# Substitutions in a nanobody against a bacterial dUTPase

The starting design was a 112-residue nanobody (VHH) modelled against a surface made mostly of loops on a bacterial deoxyuridine 5'-triphosphate nucleotidohydrolase (dUTPase).

Target sequence: MSPEDPRAPVLVPIQRQPGAQDLPLPERATPGSAGFDLHAAVTEETVLAPGARVLIPTGVSIAVPTGYEAQLRPRSGLALRHGIVLPNSPGTIDSDYRGEVKVILCNLGEEPFTVKRGDRIAQLVIAPVVYVEWVETTDLDDTQRGAGGFGHSGRRVRGVPVKETVKGSRGEES

Starting nanobody: EVQLVESGGGLVQAGGSLRLSCVASGITLGDRQMAWYRQPPGNERDWVATILLSVSAYADSVKGRFTVSRDNAKNTLYLQMNSLEPEDTATYYCWDDLEKIWGQGTLVTVSS

In silico complex, binder last:
Amino acid sequence: MSPEDPRAPVLVPIQRQPGAQDLPLPERATPGSAGFDLHAAVTEETVLAPGARVLIPTGVSIAVPTGYEAQLRPRSGLALRHGIVLPNSPGTIDSDYRGEVKVILCNLGEEPFTVKRGDRIAQLVIAPVVYVEWVETTDLDDTQRGAGGFGHSGRRVRGVPVKETVKGSRGEES
Amino acid sequence: EVQLVESGGGLVQAGGSLRLSCVASGITLGDRQMAWYRQPPGNERDWVATILLSVSAYADSVKGRFTVSRDNAKNTLYLQMNSLEPEDTATYYCWDDLEKIWGQGTLVTVSS
């Protein structure tokens, strides 16, 4: 039972690279935003032609605490109005990464897109990860979905017939 | 088994100081995020302070009076509480954010 204080902050140390002191630290757009705006730390304007990809520095490095990841996500306005996406979204930053945070941008729009220093090019989200210990088994408990996979609509989906797993397979019935 | 054991609580007069300790076993504190919480009598548990590596943060009600620190050689988390006020009366708990575990708590009573 962990009624941990939901108001307690998750601390994420952040360091500005040399030459990025003119850029703000990542900021939430609103108090309710899940993510923090990341700014482009390009030294000169970078033009992203239609279909091109580019790696944009952000001028910051972070230390994500163990038990969490940082995710790089597209900004909805750039995606809608200019077709700018992060092709690896969400781009995961693991808790042991200390290098500069960089954003891969891809232009799926029809016009060139210019990245200027200080532009908000992505958002950074801090998310918990669970600690997993695999427990191997030969039999999974049944669920409503079962082996229904793709096409499952929350209704019954006929999965693979269970003829191979006949009830008597352990008792030699057919 | 992972355990957190708090100590250092007691009765103290307003304006006084106490240092709480939280000794960990079954885990290495290292660089993980750890926190102190407190539960005033009859109230819910409130966040007090969090530490990660060399950085820390504090609830507004304790800023400037409380300091969280750790000694990795002793696998121990500390809370230095200065300028104590009667409102600081609570059971204080250590929290390991990674394992989601609490210590047993140590009672601090601040008399006026």
């Amino acid at each position: 039972m962990s009624p941990e204080d939901p108001r307690a902050p998750v601390l994420v140390p952040i360091q500005r690279q040399p030459g990025a002191q003119d850029l703000p630290l990542p900021e939430r757009a609103t108090p309710g935003s899940a993510g923090f705006d990341l700014h482009a730390a390009v030294t000169e304007e970078t033009v992203l032609a239609p279909g091109a990809r580019v790696l944009i520095p952000t001028g910051v490095s972070i230390a994500v605490p163990t038990g969490y990841e940082a995710q790089l996500r597209p900004r909805s306005g750039l995606a809608l109005r200019h077709g700018i996406v992060l092709p690896n979204s969400p781009g995961t930053i693991d808790s042991d990464y200390r290098g500069e945070v960089k954003v891969i941008l891809c232009n799926l729009g029809e016009e060139p897109f210019t990245v200027k220093r200080g532009d908000r090019i992505a958002q950074l989200v801090i998310a918990p990860v669970v600690y997993v210990e695999w427990v191997e088994t030969t039999d999974l408990d049944d669920t409503q979905r079962g082996a229904g996979g793709f096409g499952h609509s929350g209704r019954r989906v006929r999965g693979v017939p269970v003829k191979e797993t006949v009830k008597g397979s352990r008792g030699e019935e057919s | 088994e992972v355990q957190l054991v708090e100590s250092g609580g007691g009765l103290v007069q307003a304006g006084g100081s106490l240092r709480l300790s939280c000794v960990a076993s079954g885990i290495t504190l290292g660089d993980r995020q750890m926190a102190w919480y407190r539960q005033p009598p009859g109230n819910e548990r409130d966040w007090v302070a969090t530490i990660l590596l060399s950085v820390s943060a504090y609830a507004d009600s304790v800023k400037g009076r409380f300091t969280v620190s750790r000694d990795n050689a002793k696998n121990t988390l500390y809370l230095q509480m200065n300028s104590l006020e009667p409102e600081d009366t609570a059971t204080y708990y250590c929290w390991d954010d990674l394992e989601k575990i609490w210590g047993q708590g140590t009672l601090v009573t601040v008399s006026s």

Numbering is sequential along each chain and follows no antibody scheme. The binder's framework residues Tyr37 and Trp47 lay against target Ala8, with Trp47 also covering Pro9. In CDR1, Gln33 rested on target Val10 and hydrogen-bonded to the backbone of Leu11. Thr50, Leu52 and Ala57 of CDR2 gathered around that same leucine, while in CDR3, Asp97 hydrogen-bonded to target Tyr68 and Leu98 leaned on target Thr66.

All structures and outcomes here were computed, and none was measured in an experiment.

## 1. A57T

Binder Ala57, whose methyl group rested on target Leu11, became threonine. The A57T variant was predicted to bind the target far worse than the starting design. No reliable binding arrangement emerged, possibly because a branched, partly polar side chain fitted this spot poorly.

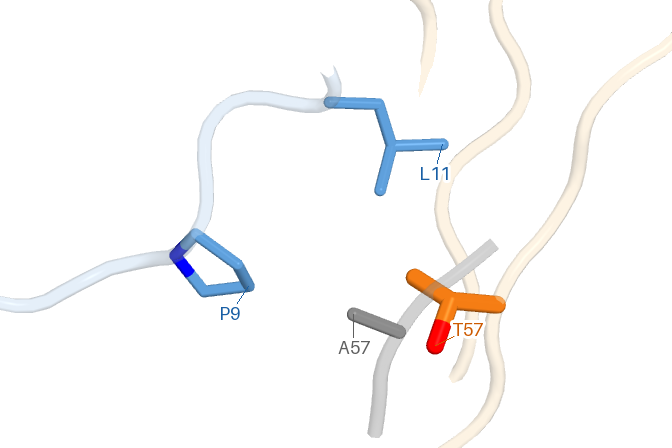
A57T near target Pro9 and Leu11, with the old side chain in gray, the new one in orange and target residues in blue. The close-ups each come from a single predicted structure, whose polar contacts are dashed; only those that persist from model to model count as bonds in the text.

## 2. A57F

The same alanine beside target Leu11 was changed to phenylalanine. With A57F, the computed affinity for the target fell sharply. The binder could not be placed with confidence, which suggests that added hydrophobic surface was no substitute for alanine's fit.

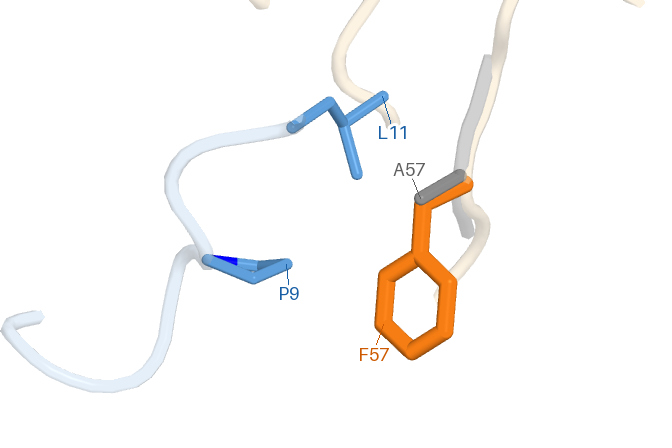
A57F beside target Pro9 and Leu11.

## 3. R32F

Binder Arg32 in CDR1, which had no consistent contact with the target, became phenylalanine. In the presence of R32F, modelled binding appeared enhanced, and this variant became the working design. The ring only grazed target Thr66, but neighboring binder Asp31 gained backbone hydrogen bonds to that residue. The benefit may have been indirect, through the shape of CDR1, though the contacts do not establish its cause.

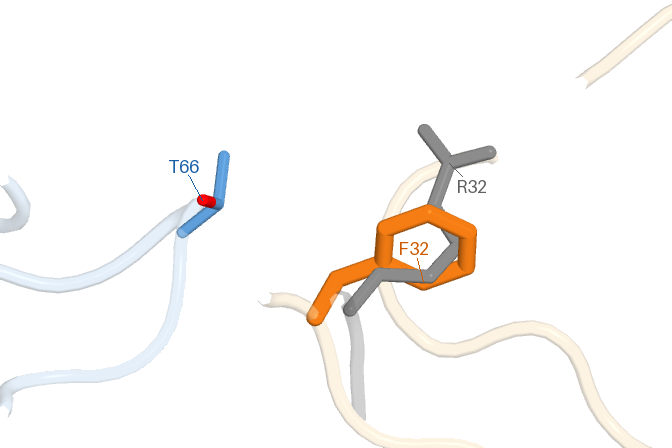
R32F with target Thr66.

## 4. F32I

Binder Phe32, lightly touching target Thr66, was exchanged for isoleucine. Our model suggested that F32I hindered recognition of the target, so phenylalanine stayed. Ile32 made no lasting contact, and the backbone hydrogen bonds from binder Asp31 to Thr66 disappeared. Hydrophobicity alone was apparently not what this position needed.

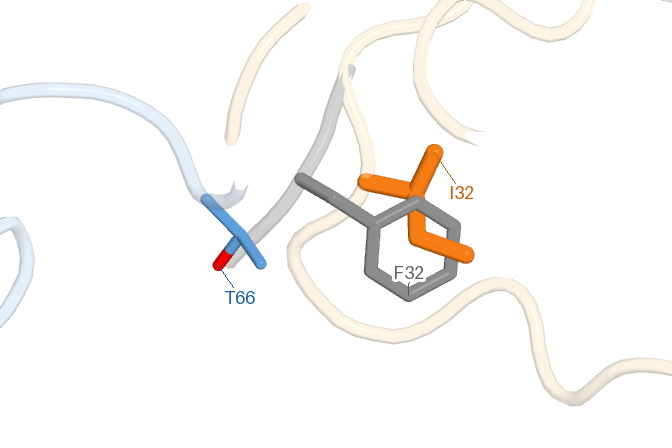
F32I with target Thr66.

## 5. T50W

Tryptophan replaced binder Thr50, which lay against target Leu11. The T50W variant was predicted to bind far worse than the working design. It yielded no dependable complex, probably because the large indole could not be accommodated so close to the target.

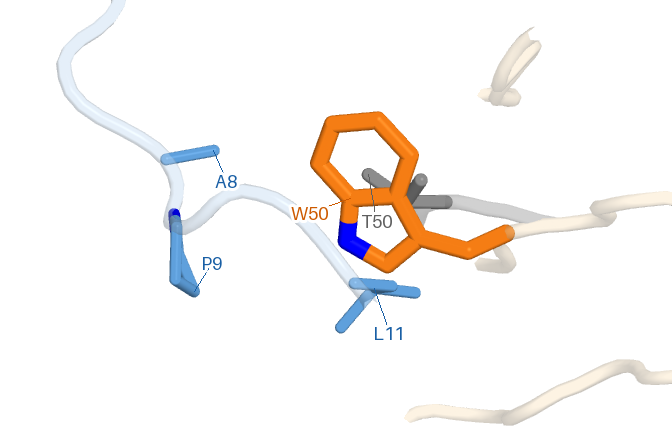
T50W beside target Ala8, Pro9 and Leu11.

## 6. A57G

This substitution removed the methyl group with which binder Ala57 met target Leu11. With A57G, predicted affinity dropped steeply, and the binder's placement became uncertain. Glycine may have left a gap or loosened the backbone. Together with the threonine and phenylalanine results, this points to a narrow size preference at position 57.

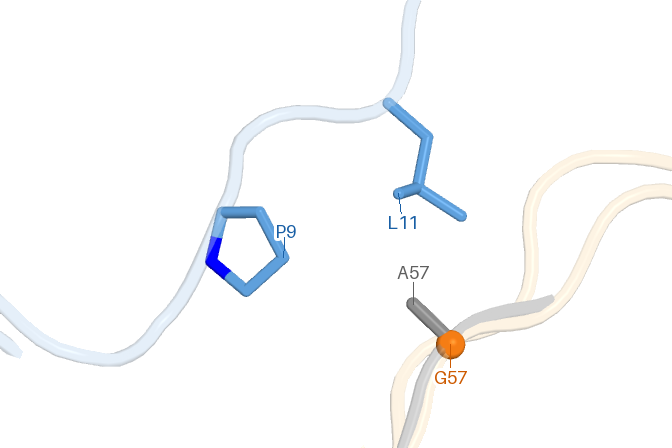
A57G, laid onto the earlier design's pose, with target Pro9 and Leu11.

## 7. D31N

Binder Asp31, which formed backbone hydrogen bonds to target Thr66 and a salt bridge with target Arg98, became asparagine. Computed binding appeared essentially unaffected by D31N, and aspartate was retained. The neutral amide lost the salt bridge while the backbone bonds survived, suggesting that the charge pair contributed little.

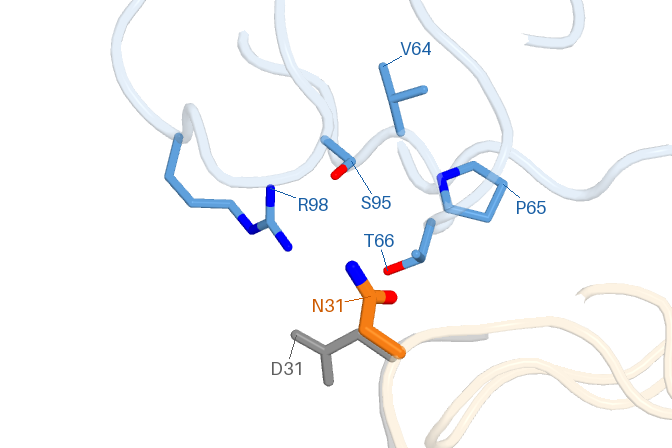
D31N among target Val64, Pro65, Thr66, Ser95 and Arg98.

## 8. I51V

Binder Ile51, in marginal contact with target Leu11, was shortened to valine. The model suggested that I51V made little difference to recognition, and it was not carried forward. Valine brushed Leu11 just as lightly, so the missing carbon probably mattered little. An extra hydrogen bond from binder Asp31 to target Thr66 brought no evident benefit.

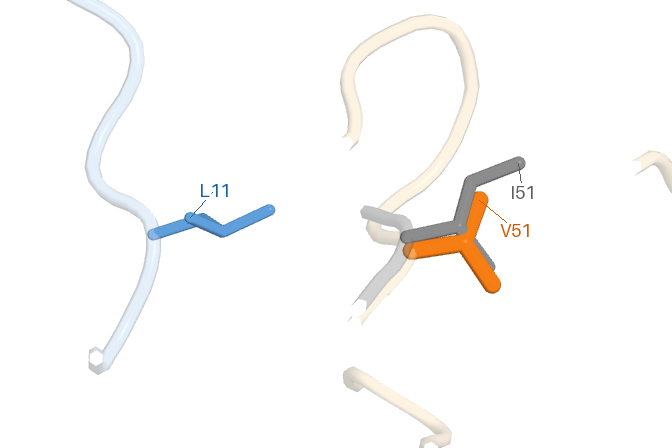
I51V near target Leu11.

## 9. Q33R

Arginine replaced binder Gln33, which sat on target Val10 and hydrogen-bonded to the Leu11 backbone. The Q33R variant was expected to bind far worse, with no trustworthy placement on the target. Glutamine's neutral amide can both donate and accept hydrogen bonds, and the longer, charged arginine probably could not reproduce its fit against the target backbone.

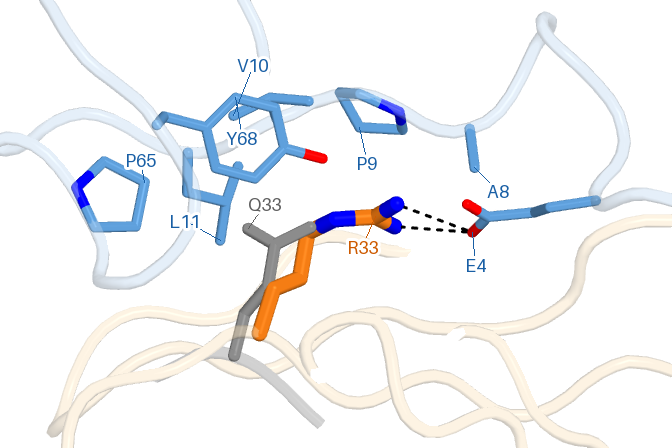
Q33R with nearby target residues including Pro9, Val10, Leu11, Pro65 and Tyr68.

## 10. L52H

Binder Leu52, which spanned target Leu11, Pro13 and Pro65, became histidine. With L52H, predicted affinity rose, and the substitution joined R32F in the working design. His52 stayed against both prolines but gave up the packing with Leu11. Flat aromatic rings often sit well against proline, which may explain the gain.

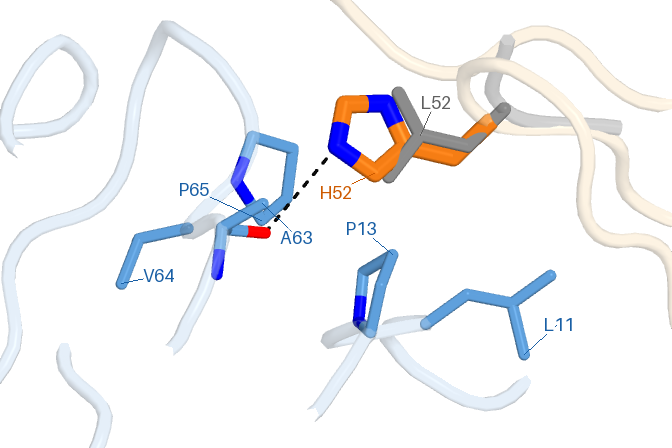
L52H among target Leu11, Pro13, Ala63, Val64 and Pro65.

## 11. T50P

Binder Thr50, still resting on target Leu11, was changed to proline. In the presence of T50P, modelled binding appeared stronger, and the working design became R32F/T50P/L52H. Pro50 reached target Ala8 and Pro9 as well as Leu11, although binder Ala57 lost its Leu11 contact. The compact, nonpolar ring probably matched this stretch of the target more closely than threonine had.

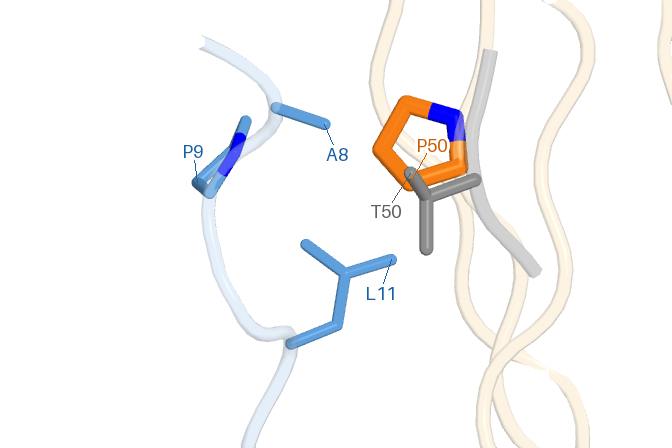
T50P beside target Ala8, Pro9 and Leu11.

## 12. L98F

Phenylalanine replaced binder Leu98, which leaned on target Thr66. Our model suggested that L98F left recognition about the same, so leucine stayed. The ring kept the Thr66 contact and extended to target Gly67. Either hydrophobic side chain seemed adequate to cover this part of the loop.

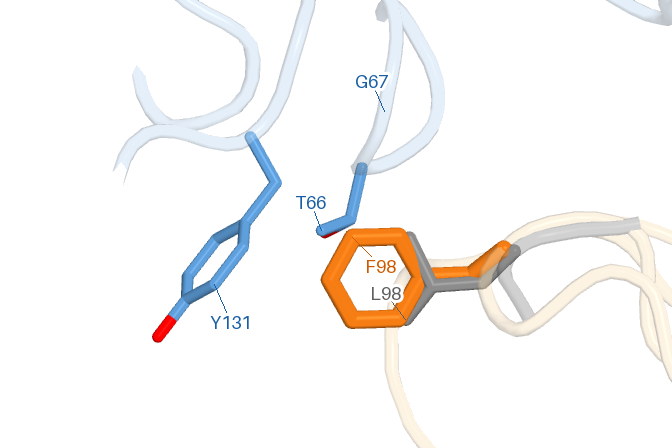
L98F near target Thr66, Gly67 and Tyr131.

## 13. L53Y

Binder Leu53, which skimmed target Pro13, Ala63 and Arg98, became tyrosine. The L53Y variant was predicted to bind worse and was set aside. Tyr53 retained only a faint contact with Arg98. The longer, rigid side chain may have been unable to settle near Pro13 and Ala63, though such light contacts are weak evidence.

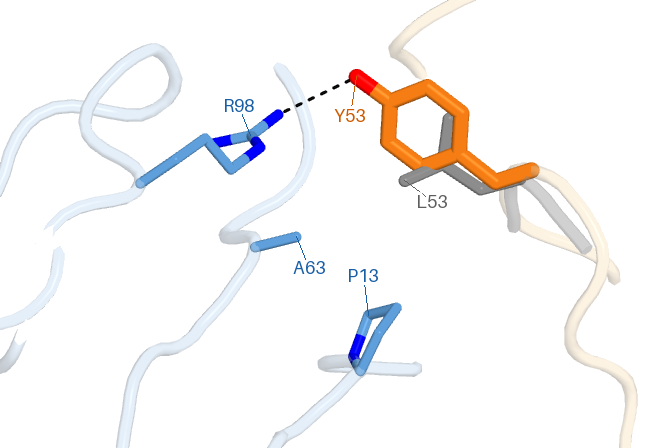
L53Y near target Pro13, Ala63 and Arg98.

## 14. V55Y

Binder Val55, lying against target Leu11 and Pro13, was exchanged for tyrosine. With V55Y, computed affinity stayed roughly where it was, and valine was kept. Tyr55 held on to Pro13 but lost Leu11, while binder Phe32 settled against target Thr66. These changes may have offset one another.

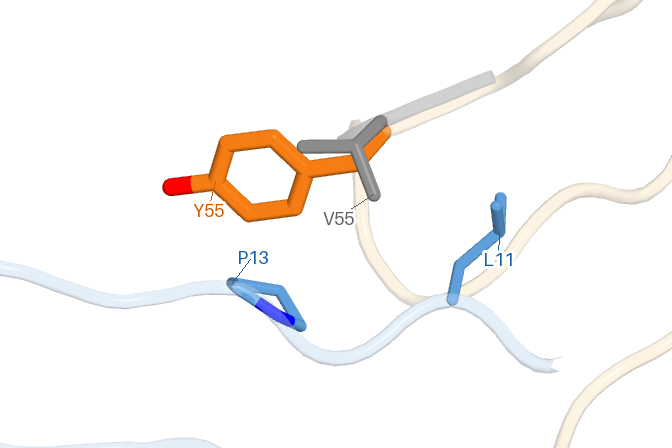
V55Y beside target Leu11 and Pro13.

## 15. P50F

Binder Pro50, in contact with target Ala8, Pro9 and Leu11, became phenylalanine. In the presence of P50F, predicted binding appeared greatly diminished, so proline stayed. Phe50 kept Pro9 and Leu11 but lost Ala8, and binder Trp47 lost its packing against target Arg7 and Ala8.

New contacts did not compensate: binder Tyr37 met target Pro3, binder Asp46 hydrogen-bonded to the backbone of target Met1, and binder Ala57 regained Leu11. In keeping with the tryptophan result, a bulky ring here probably displaced the target's N-terminal segment.

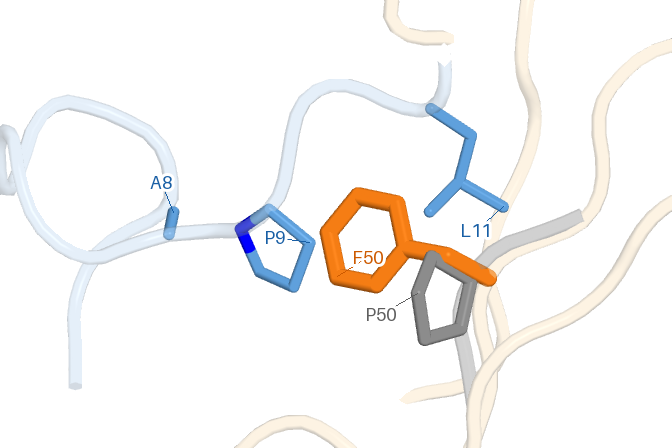
P50F beside target Ala8, Pro9 and Leu11.

## 16. F32E

Glutamate replaced binder Phe32, which lightly touched target Pro65 and Thr66. The model suggested that F32E had little effect on recognition, and it was not adopted. Glu32 grazed Thr66, while binder Asp31 lost both its backbone hydrogen bonds to Thr66 and its salt bridge with target Arg98. F32I had lost the same hydrogen bonds and fared worse in an earlier working design, so those bonds alone do not explain the results at position 32.

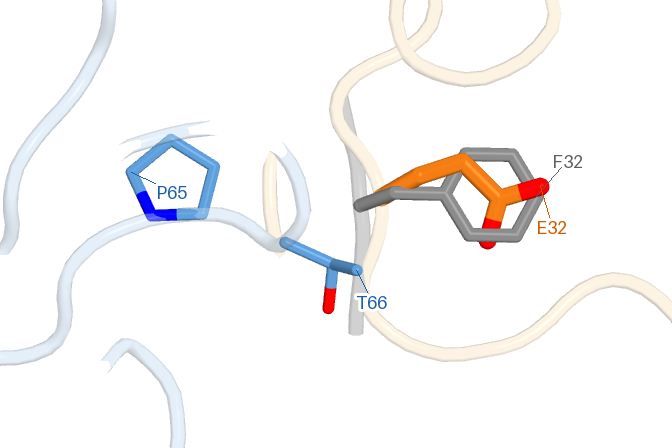
F32E near target Pro65 and Thr66.

## The final design

The best design overall was R32F/T50P/L52H. It was predicted to bind far better than the starting nanobody, and its interface was modelled with confidence.

Final nanobody: EVQLVESGGGLVQAGGSLRLSCVASGITLGDFQMAWYRQPPGNERDWVAPIHLSVSAYADSVKGRFTVSRDNAKNTLYLQMNSLEPEDTATYYCWDDLEKIWGQGTLVTVSS

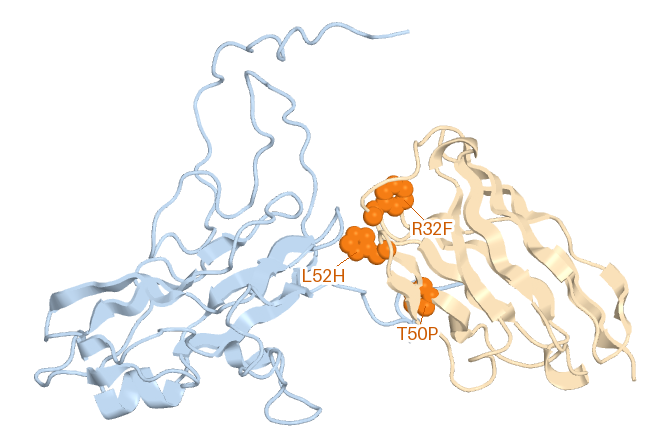
The whole final complex, with the target in pale blue, the binder in pale orange and the side chains that differ from the start as orange spheres.

## What this target wants from a binder

The predictions favor a close fit along the target segment from Arg7 to Pro13. In the final design, binder Trp47 covered target Arg7 to Pro9 and hydrogen-bonded to the Arg7 backbone, while binder Gln33 bonded to the backbone of target Pro9 and Leu11. Binder His52 also bonded to the Leu11 backbone and lay against target Pro13, Ala63 and Pro65. The favored binder side chains were a neutral amide at 33, compact proline at 50, histidine at 52 and alanine at 57, with valine or tyrosine serving at 55.

On the target's second patch, Thr66 met binder Asp31 and Leu98, and Tyr68 met binder Asp97. Binder position 31 tolerated losing its charge, and 98 accepted a larger hydrophobic group. At 32, phenylalanine was preferred to arginine or isoleucine, with glutamate about as good. Binder Trp47 and Asp97 were never varied, so their importance is inferred from contacts alone.

The predictions argue most strongly against large aromatics at binder position 50, arginine at 33, and either enlarging or removing the side chain at 57. Tyrosine at 53 was also disfavored. Overall, they favor side chains that match the shape of these loops over ones that simply add bulk.